How does a helical binder grip a site made largely of loops? On this DUF1569 domain-containing protein, the loops present hydrophobic side chains alongside backbone groups that need hydrogen-bond partners, and a neighboring helix mixes polar and nonpolar residues.

Target sequence: MIKTILDPKLRDETIQRVQQLKSNLIPIWGTMNAYQMLKHCRLFEAWIHGIGEWDYSSSRSTPLQAAEALANITSDDTPLMLFAPSSEILIVTDTEGDFETEKNTWIDYLKRYKSYSNPAFVHDFFGKMTKEQIGILAYKHTDHHLRQFGV

The starting minibinder, 87 residues long: MEDPEDRSRFFRFILRMLLASREAMKAEIARLEAELEEAERNGEDSEEAKAQVRYRLEIIRPNLEEVLKKIADHSENKRARLAAFDQ

Predicted starting complex, target first:
């Protein structure tokens, strides 16, 4: 079975991993510090859930690229090492901030997958996605960044 | 029914992502190796700080090898597909 954040057991396990994050952790790869990774992930979840003001009309892919990439990313449990960096709207330049607030907000947004609904959501690369596809992507995105910080 | 040109575009897209990941990991390894060399030469960095750099290299190097393997496999699968098409 393909891992999804919609699975309550896997979601709880993922939240426990997020709870282990400390502000002094060093990334295993990449240039983001722990605060930047938390804020990036919180913004990703806010975007997916529609929390805040989001414009879903932009696209950085052709329909053909989107359809093939979406099928590939949702076909198995392969971790996210094959895809481009995050959308410009998710780039974090702040180098510091309220670590615990970002972590707790991210955890709150992860819990909201219990009753996920945002029919307006359109991914700026993958396009329109089913709830099941969103669940797979959100798990892979979260898992990728948690592994990045050793948790 | 799948369009062969769409599949070719997807293969090229995947290869582009693998190559970008390869270059990013090579650059990170080089940076960490230079950092460790400087720390050992300087003598002022803690053994814990140097151990952390070594640990990051220990994790990243096998991931680079995995990407290199995927690039090689991707190229071989493309050649096999093209050869089968010519049959």
């Amino acid at each position: 079975m393909i891992k999804t954040i919609l699975d309550p057991k896997l979601r709880d396990e993922t939240i426990q991993r997020v709870q282990q994050l400390k502000s002094n952790l060093i990334p295993i790869w990449g240039t983001m510090n722990a605060y930047q990774m938390l804020k990036h992930c919180r913004l990703f979840e806010a975007w997916i859930h529609g929390i805040g003001e989001w414009d879903y009309s932009s696209s950085r892919s052709t329909p053909l690229q989107a359809a093939e990439a979406l099928a590939n990313i949702t076909s198995d449990d392969t971790p996210l090492m094959l895809f481009a960096p995050s959308s410009e709207i998710l780039i974090v330049t702040d180098t510091e901030g309220d670590f615990e607030t970002e972590k707790n907000t991210w955890i709150d947004y992860l819990k909201r997958y219990k009753s996920y609904s945002n029919p307006a959501f359109v991914h700026d690369f993958f396009g329109k996605m089913t709830k099941e596809q969103i669940g797979i992507l959100a798990y892979k995105h979260t898992d990728h960044h948690l592994r990045q910080f050793g948790v | 029914m799948e369009d062969p040109e769409d599949r070719s575009r997807f293969f090229r897209f995947i290869l582009r992502m693998l190559l970008a990941s390869r270059e990013a990991m090579k650059a990170e390894i080089a940076r960490l190796e230079a950092e460790l060399e400087e720390a050992e030469r300087n003598g002022e960095d803690s053994e814990e700080a140097k151990a952390q750099v070594r640990y990051r290299l220990e994790i990243i190097r096998p991931n680079l090898e995995e990407v290199l393997k995927k690039i090689a496999d991707h190229s071989e699968n493309k050649r096999a597909r093209l050869a089968a098409f010519d049959q």

All structures and changes in binding here are computed, not measured. Each design edits the binder that is the running best at that point.

## Design 1

What do R56M and E66M do in helix 2?

Result: Predicted binding is weaker, with no reliable placement of the binder. Its Arg56 lies against target Ile28 and hydrogen-bonds to the Pro27 backbone, while its Glu66 has no stable contact. Losing arginine's polar tip is the likelier cause.

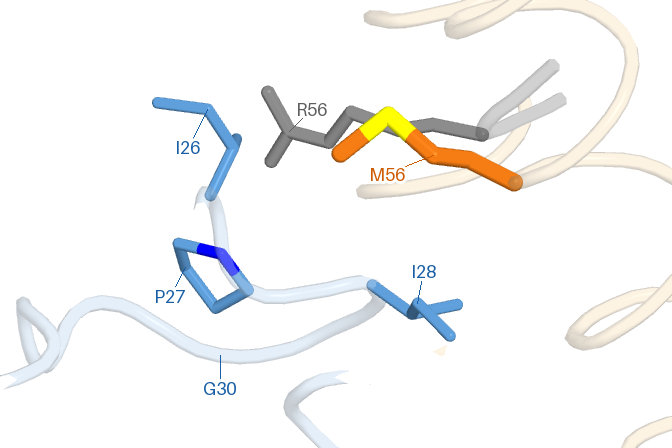
R56M near target Pro27 and Ile28, with the old side chain gray, the new one orange and target residues blue. In every panel, a dashed line is a polar contact in that particular model; the text counts only contacts that most of the models share.

## Design 2

How does R56Y fare alongside S21G in helix 1?

Result: The calculation disfavors the pair and finds no convincing complex. Tyrosine may not reproduce arginine's backbone bond, and glycine may loosen the helix where binder Ser21 grazes target Met81.

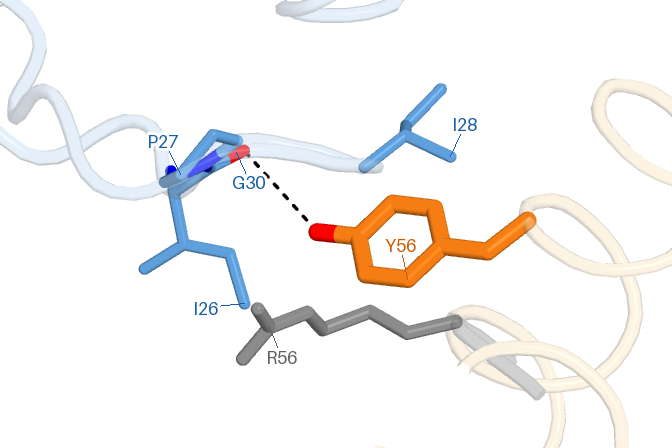
R56Y beside target Pro27 and Ile28.

## Design 3

What about F10S in helix 1, with R56E?

Result: This is computed to be unfavorable, and the binding mode is uncertain. Serine removes a ring resting on target Glu68, Ala69 and Asn72, while glutamate's carboxylate cannot donate a hydrogen bond. Either could matter.

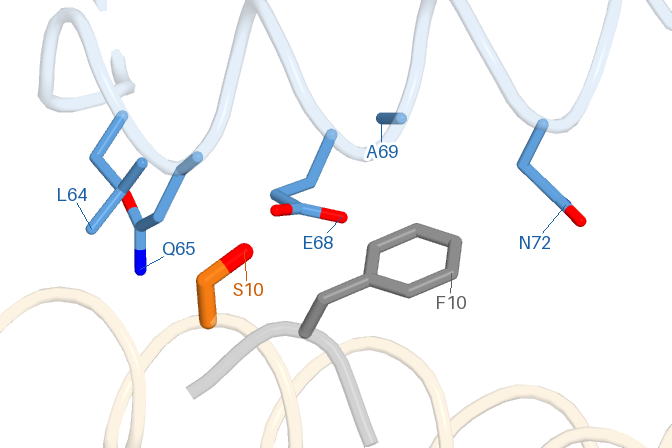
F10S beside target Glu68, Ala69 and Asn72.

## Design 4

What follows from I60V and K70V in helix 2?

Result: Predicted binding is essentially unchanged, so neither edit is kept. Binder Ile60 sits against target Trp29, whereas valine only brushes Trp29 and Ile28. K70V removes a faint contact with target Thr78. This trimming appears tolerated.

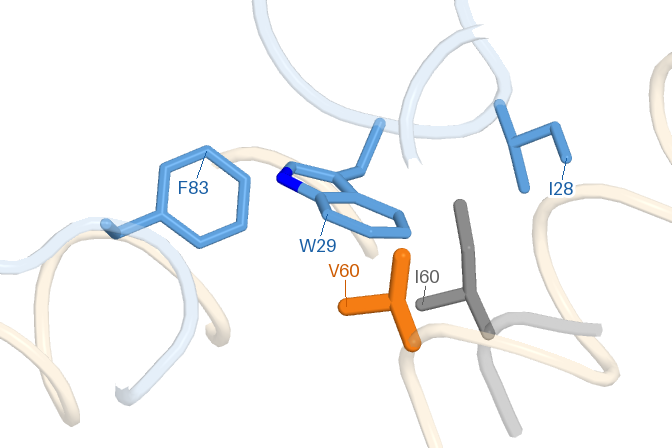
I60V near target Ile28, Trp29 and Phe83.

## Design 5

How do R9Q, F10L and R56E fare?

Result: They are disfavored by the calculation, which cannot settle on a binding mode. Binder Arg9 only skims target Leu64, and leucine keeps position 10 hydrophobic. Suspicion again falls on losing binder Arg56, though that edit is not isolated.

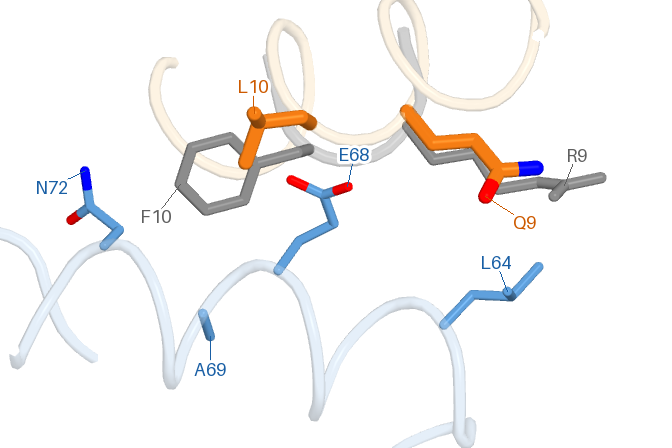
F10L and R9Q, overlaid on the earlier pose, near target Leu64, Glu68, Ala69 and Asn72.

## Design 6

What do F13Y and L18R do in helix 1?

Result: Predicted binding is stronger, and this becomes the running best. Binder Tyr13 retains the contact with target Phe125. Binder Arg18, unlike leucine, reaches target Met81, plausibly using its long aliphatic stem. Either edit may contribute.

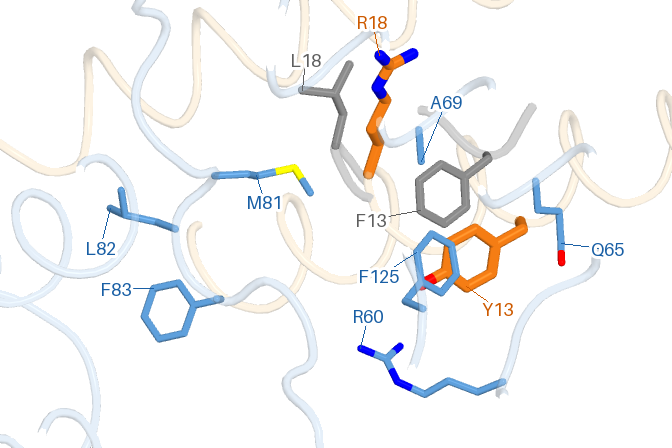
F13Y and L18R with target Met81 and Phe125.

## Design 7

What happens with A24G in helix 1 and N63A in helix 2?

Result: The calculation favors the pair, and both carry forward. Their respective contacts with target Phe83 and Leu82 fade, while binder Ala20 gains target Pro85. Smaller side chains may let the helices settle differently against this loop.

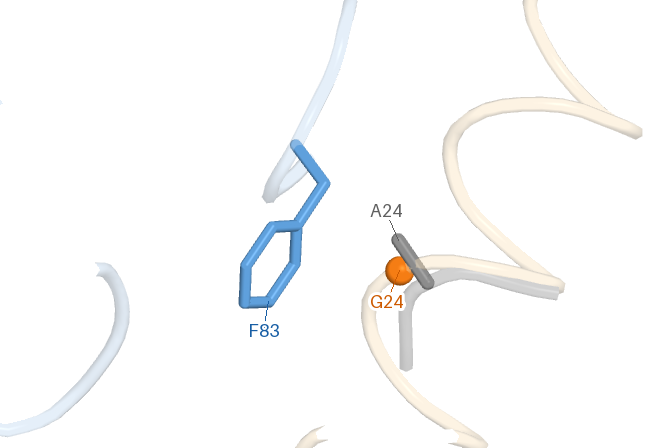
A24G beside target Phe83.

## Design 8

What about A20T, M25Q and Q52F?

Result: Predicted binding is much weaker, with no dependable placement. In the running best, Ala20 meets target Pro85 and binder Met25 covers target Leu82 and Phe83; binder Gln52 has no lasting partner. Added polarity against that hydrophobic loop may be responsible.

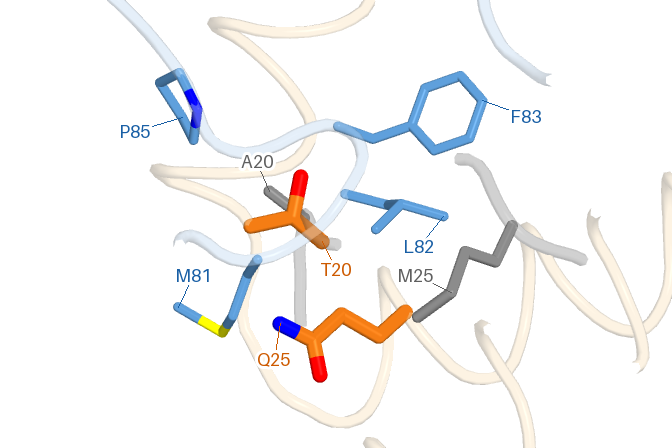
A20T and M25Q, overlaid on the earlier pose, near target Leu82, Phe83 and Pro85.

## Design 9

How do F10I, Y13F and M25Q combine?

Result: They are computed to be unfavorable. Binder residue 10 trades target Glu68, Ala69 and Asn72 for Gln65, and binder residue 13 loses target Ala69. Binder Gln25 keeps methionine's hydrophobic partners but may suit them less. Helix 2 gains some contacts, yet its Val67 leaves target Met81.

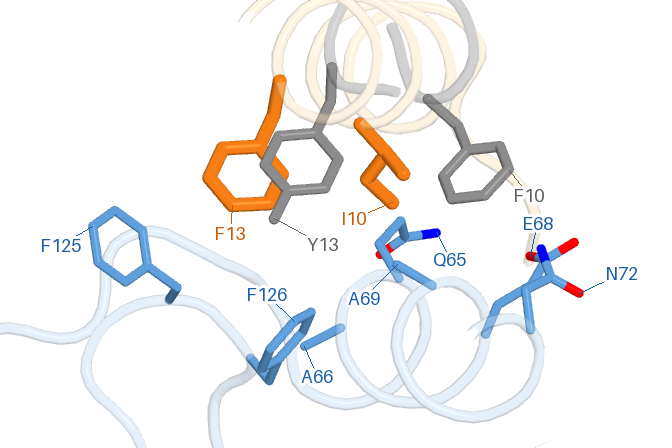
F10I and Y13F near target Gln65, Glu68, Ala69 and Phe125.

## Design 10

What follows from R9S, Y13F and M17F?

Result: The calculation is about neutral, and the running best stands. Binder Phe17 keeps target Pro85 and adds Phe125, binder Phe13 adds target Gln65, and binder residue 9 stays marginal. The extra contacts bring no evident gain.

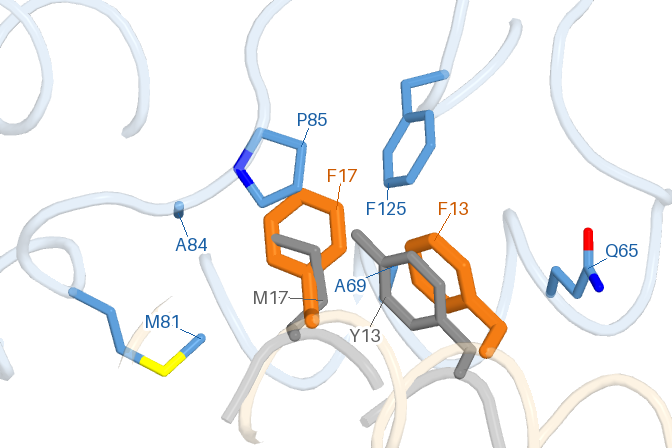
M17F and Y13F near target Gln65, Pro85 and Phe125.

## Design 11

What do M17N, A20D and I60A do?

Result: They are strongly disfavored by the calculation, and no credible complex emerges. An amide and a charge replace the nonpolar groups facing target Pro85, while alanine offers target Trp29 little surface. Lost hydrophobic burial is a likely explanation.

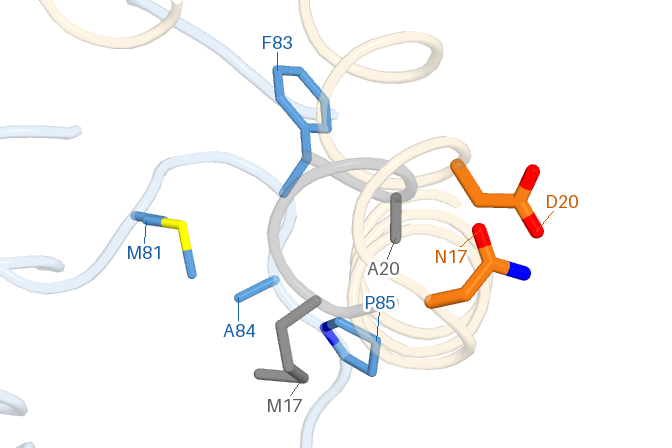
M17N and A20D, overlaid on the earlier pose, near target Ala84 and Pro85.

## Design 12

How do A20T and S21A fare?

Result: Predicted binding weakens. Binder Thr20 still meets target Pro85. Binder Ala21 keeps target Met81 and adds Phe83, but loses serine's hydrogen bond to the target Leu82 backbone. Binder Glu28 also loses its bond to the target Gly30 backbone, and binder Val67 leaves target Met81. These losses may outweigh the new packing.

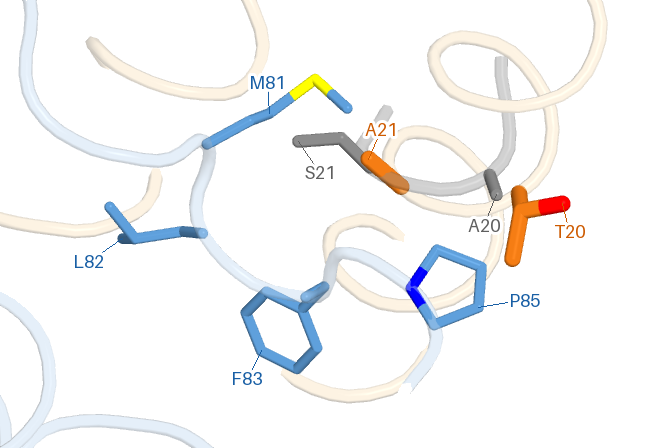
S21A and A20T beside target Met81, Leu82, Phe83 and Pro85.

## Design 13

What happens with just Y13F and M25Q?

Result: The pair is computed to be unfavorable. As in design 9, binder residues 13 and 67 lose target Ala69 and Met81, respectively. Binder Gln25 stays on target Leu82 and Phe83, where burying an amide may be costly.

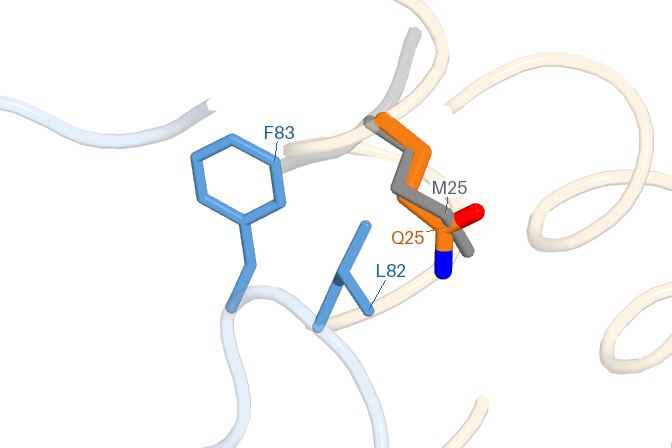
M25Q against target Leu82 and Phe83.

## Design 14

What if Y13F comes with R9S and Q52F?

Result: The calculation favors this design, making it the running best. Binder Ser9 hydrogen-bonds to target Gln65, which arginine only brushes, and binder Phe52 reaches target Ile26. Binder Tyr55, Ile59 and Ala63 gain target Ile28, Trp29 and Leu82, respectively, while binder Phe13 keeps target Phe125 but loses Ala69.

The neutral design 10 shares R9S and Y13F, suggesting that Phe52 helps by extending the hydrophobic face. M25Q also now looks the likelier liability in designs 9 and 13.

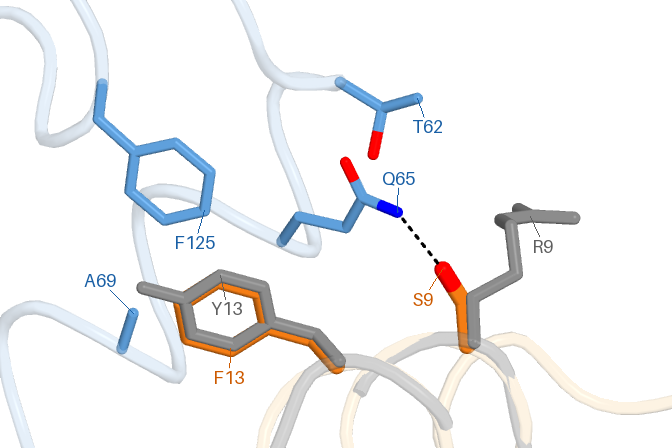
Y13F and R9S near target Gln65, Ala69 and Phe125.

## Design 15

What about F10I, M17F and I59V?

Result: Predicted binding strengthens, and all three carry forward. Where methionine meets only target Pro85, binder Phe17 also reaches target Met81, Ala84 and Phe125, perhaps bridging the two loops. Binder Ile10 keeps target Glu68 and trades Ala69 for Leu64; binder Val59 retains target Ile28 and Trp29. Binder Phe13 and Ile14 gain contacts too. Since design 10 also contains M17F, any benefit from it seems to depend on context.

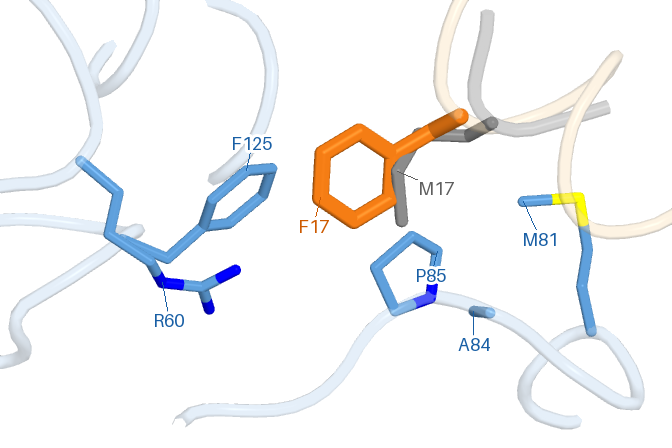
M17F among target Met81, Ala84, Pro85 and Phe125.

## Design 16

How do E2M, M25L and E28L combine?

Result: They are computed to be highly unfavorable, leaving the binder's position unresolved. Its Glu2 is a loop residue without a stable partner. E28L removes the polar side chain of a residue bonded to the target Gly30 backbone, and M25L adds branching that may fit target Leu82 and Phe83 poorly.

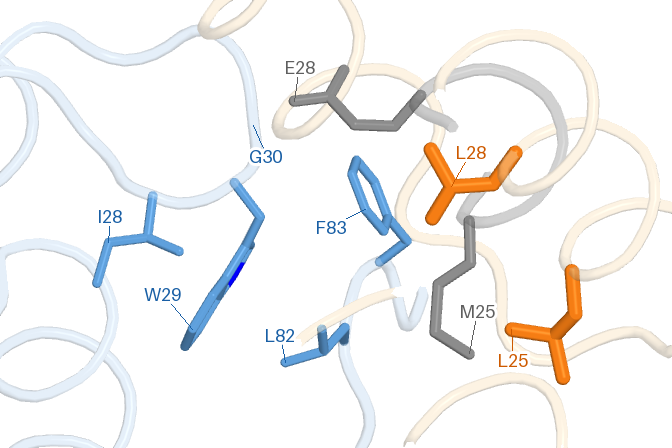
E28L and M25L, overlaid on the earlier pose, near target Gly30, Leu82 and Phe83.

## Design 17

What do A20T and E28N do?

Result: Predicted binding is far weaker. Binder Thr20 keeps target Pro85, and binder Asn28 keeps target Phe83 and the Gly30 backbone bond. Binder Ile14 and Arg18 lose target Ala69 and Met81, respectively, hinting that helix 1 shifts, but the contacts do not fully explain so large a drop.

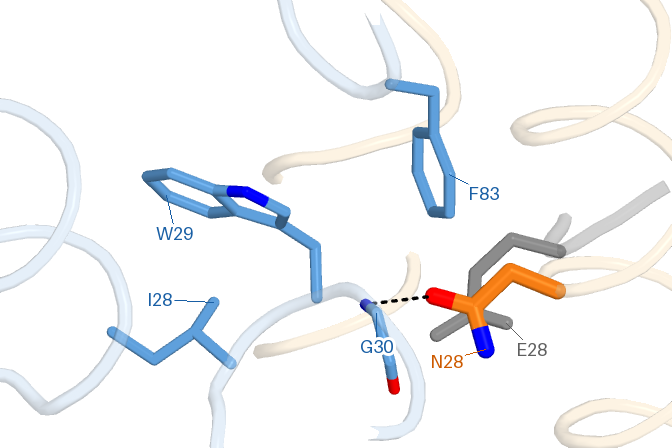
E28N near target Gly30 and Phe83.

## The overall best

Design 15 is the best overall, with predicted binding far stronger than the start's and a confidently modelled interface.

Its sequence: MEDPEDRSSIFRFILRFRLASREGMKAEIARLEAELEEAERNGEDSEEAKAFVRYRLEVIRPALEEVLKKIADHSENKRARLAAFDQ

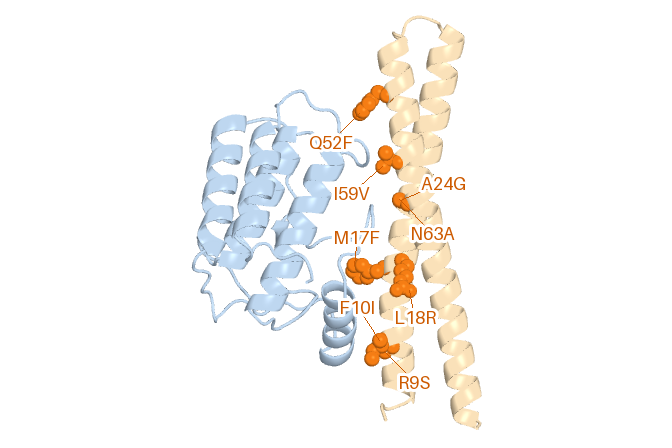
The final complex, with the target pale blue, the binder pale orange and side chains that differ from the start as orange spheres.

## What this target wants

The predictions favor a broad hydrophobic face supported by hydrogen bonds to the target's loop backbone. On binder helix 1, aromatic Phe13 and Phe17 share target Phe125, while the binder's Phe17, long Arg18, small Ala20 and flexible Met25 cover target Met81 to Pro85. Nonpolar binder residues 10 and 14 rest on the target helix. On binder helix 2, aromatic Phe52 and Tyr55 and aliphatic Val59 and Ile60 cover target Ile26, Ile28 and Trp29. Binder Ser21, Glu28 and Arg56 supply the backbone bonds, and small residues at binder positions 24 and 63 are favored as a pair.

The predictions disfavor designs that replace those three hydrogen-bonding residues or Met25, put threonine or aspartate at binder position 20, or put asparagine at 17. Because every edit comes with others, these individual preferences remain inferences.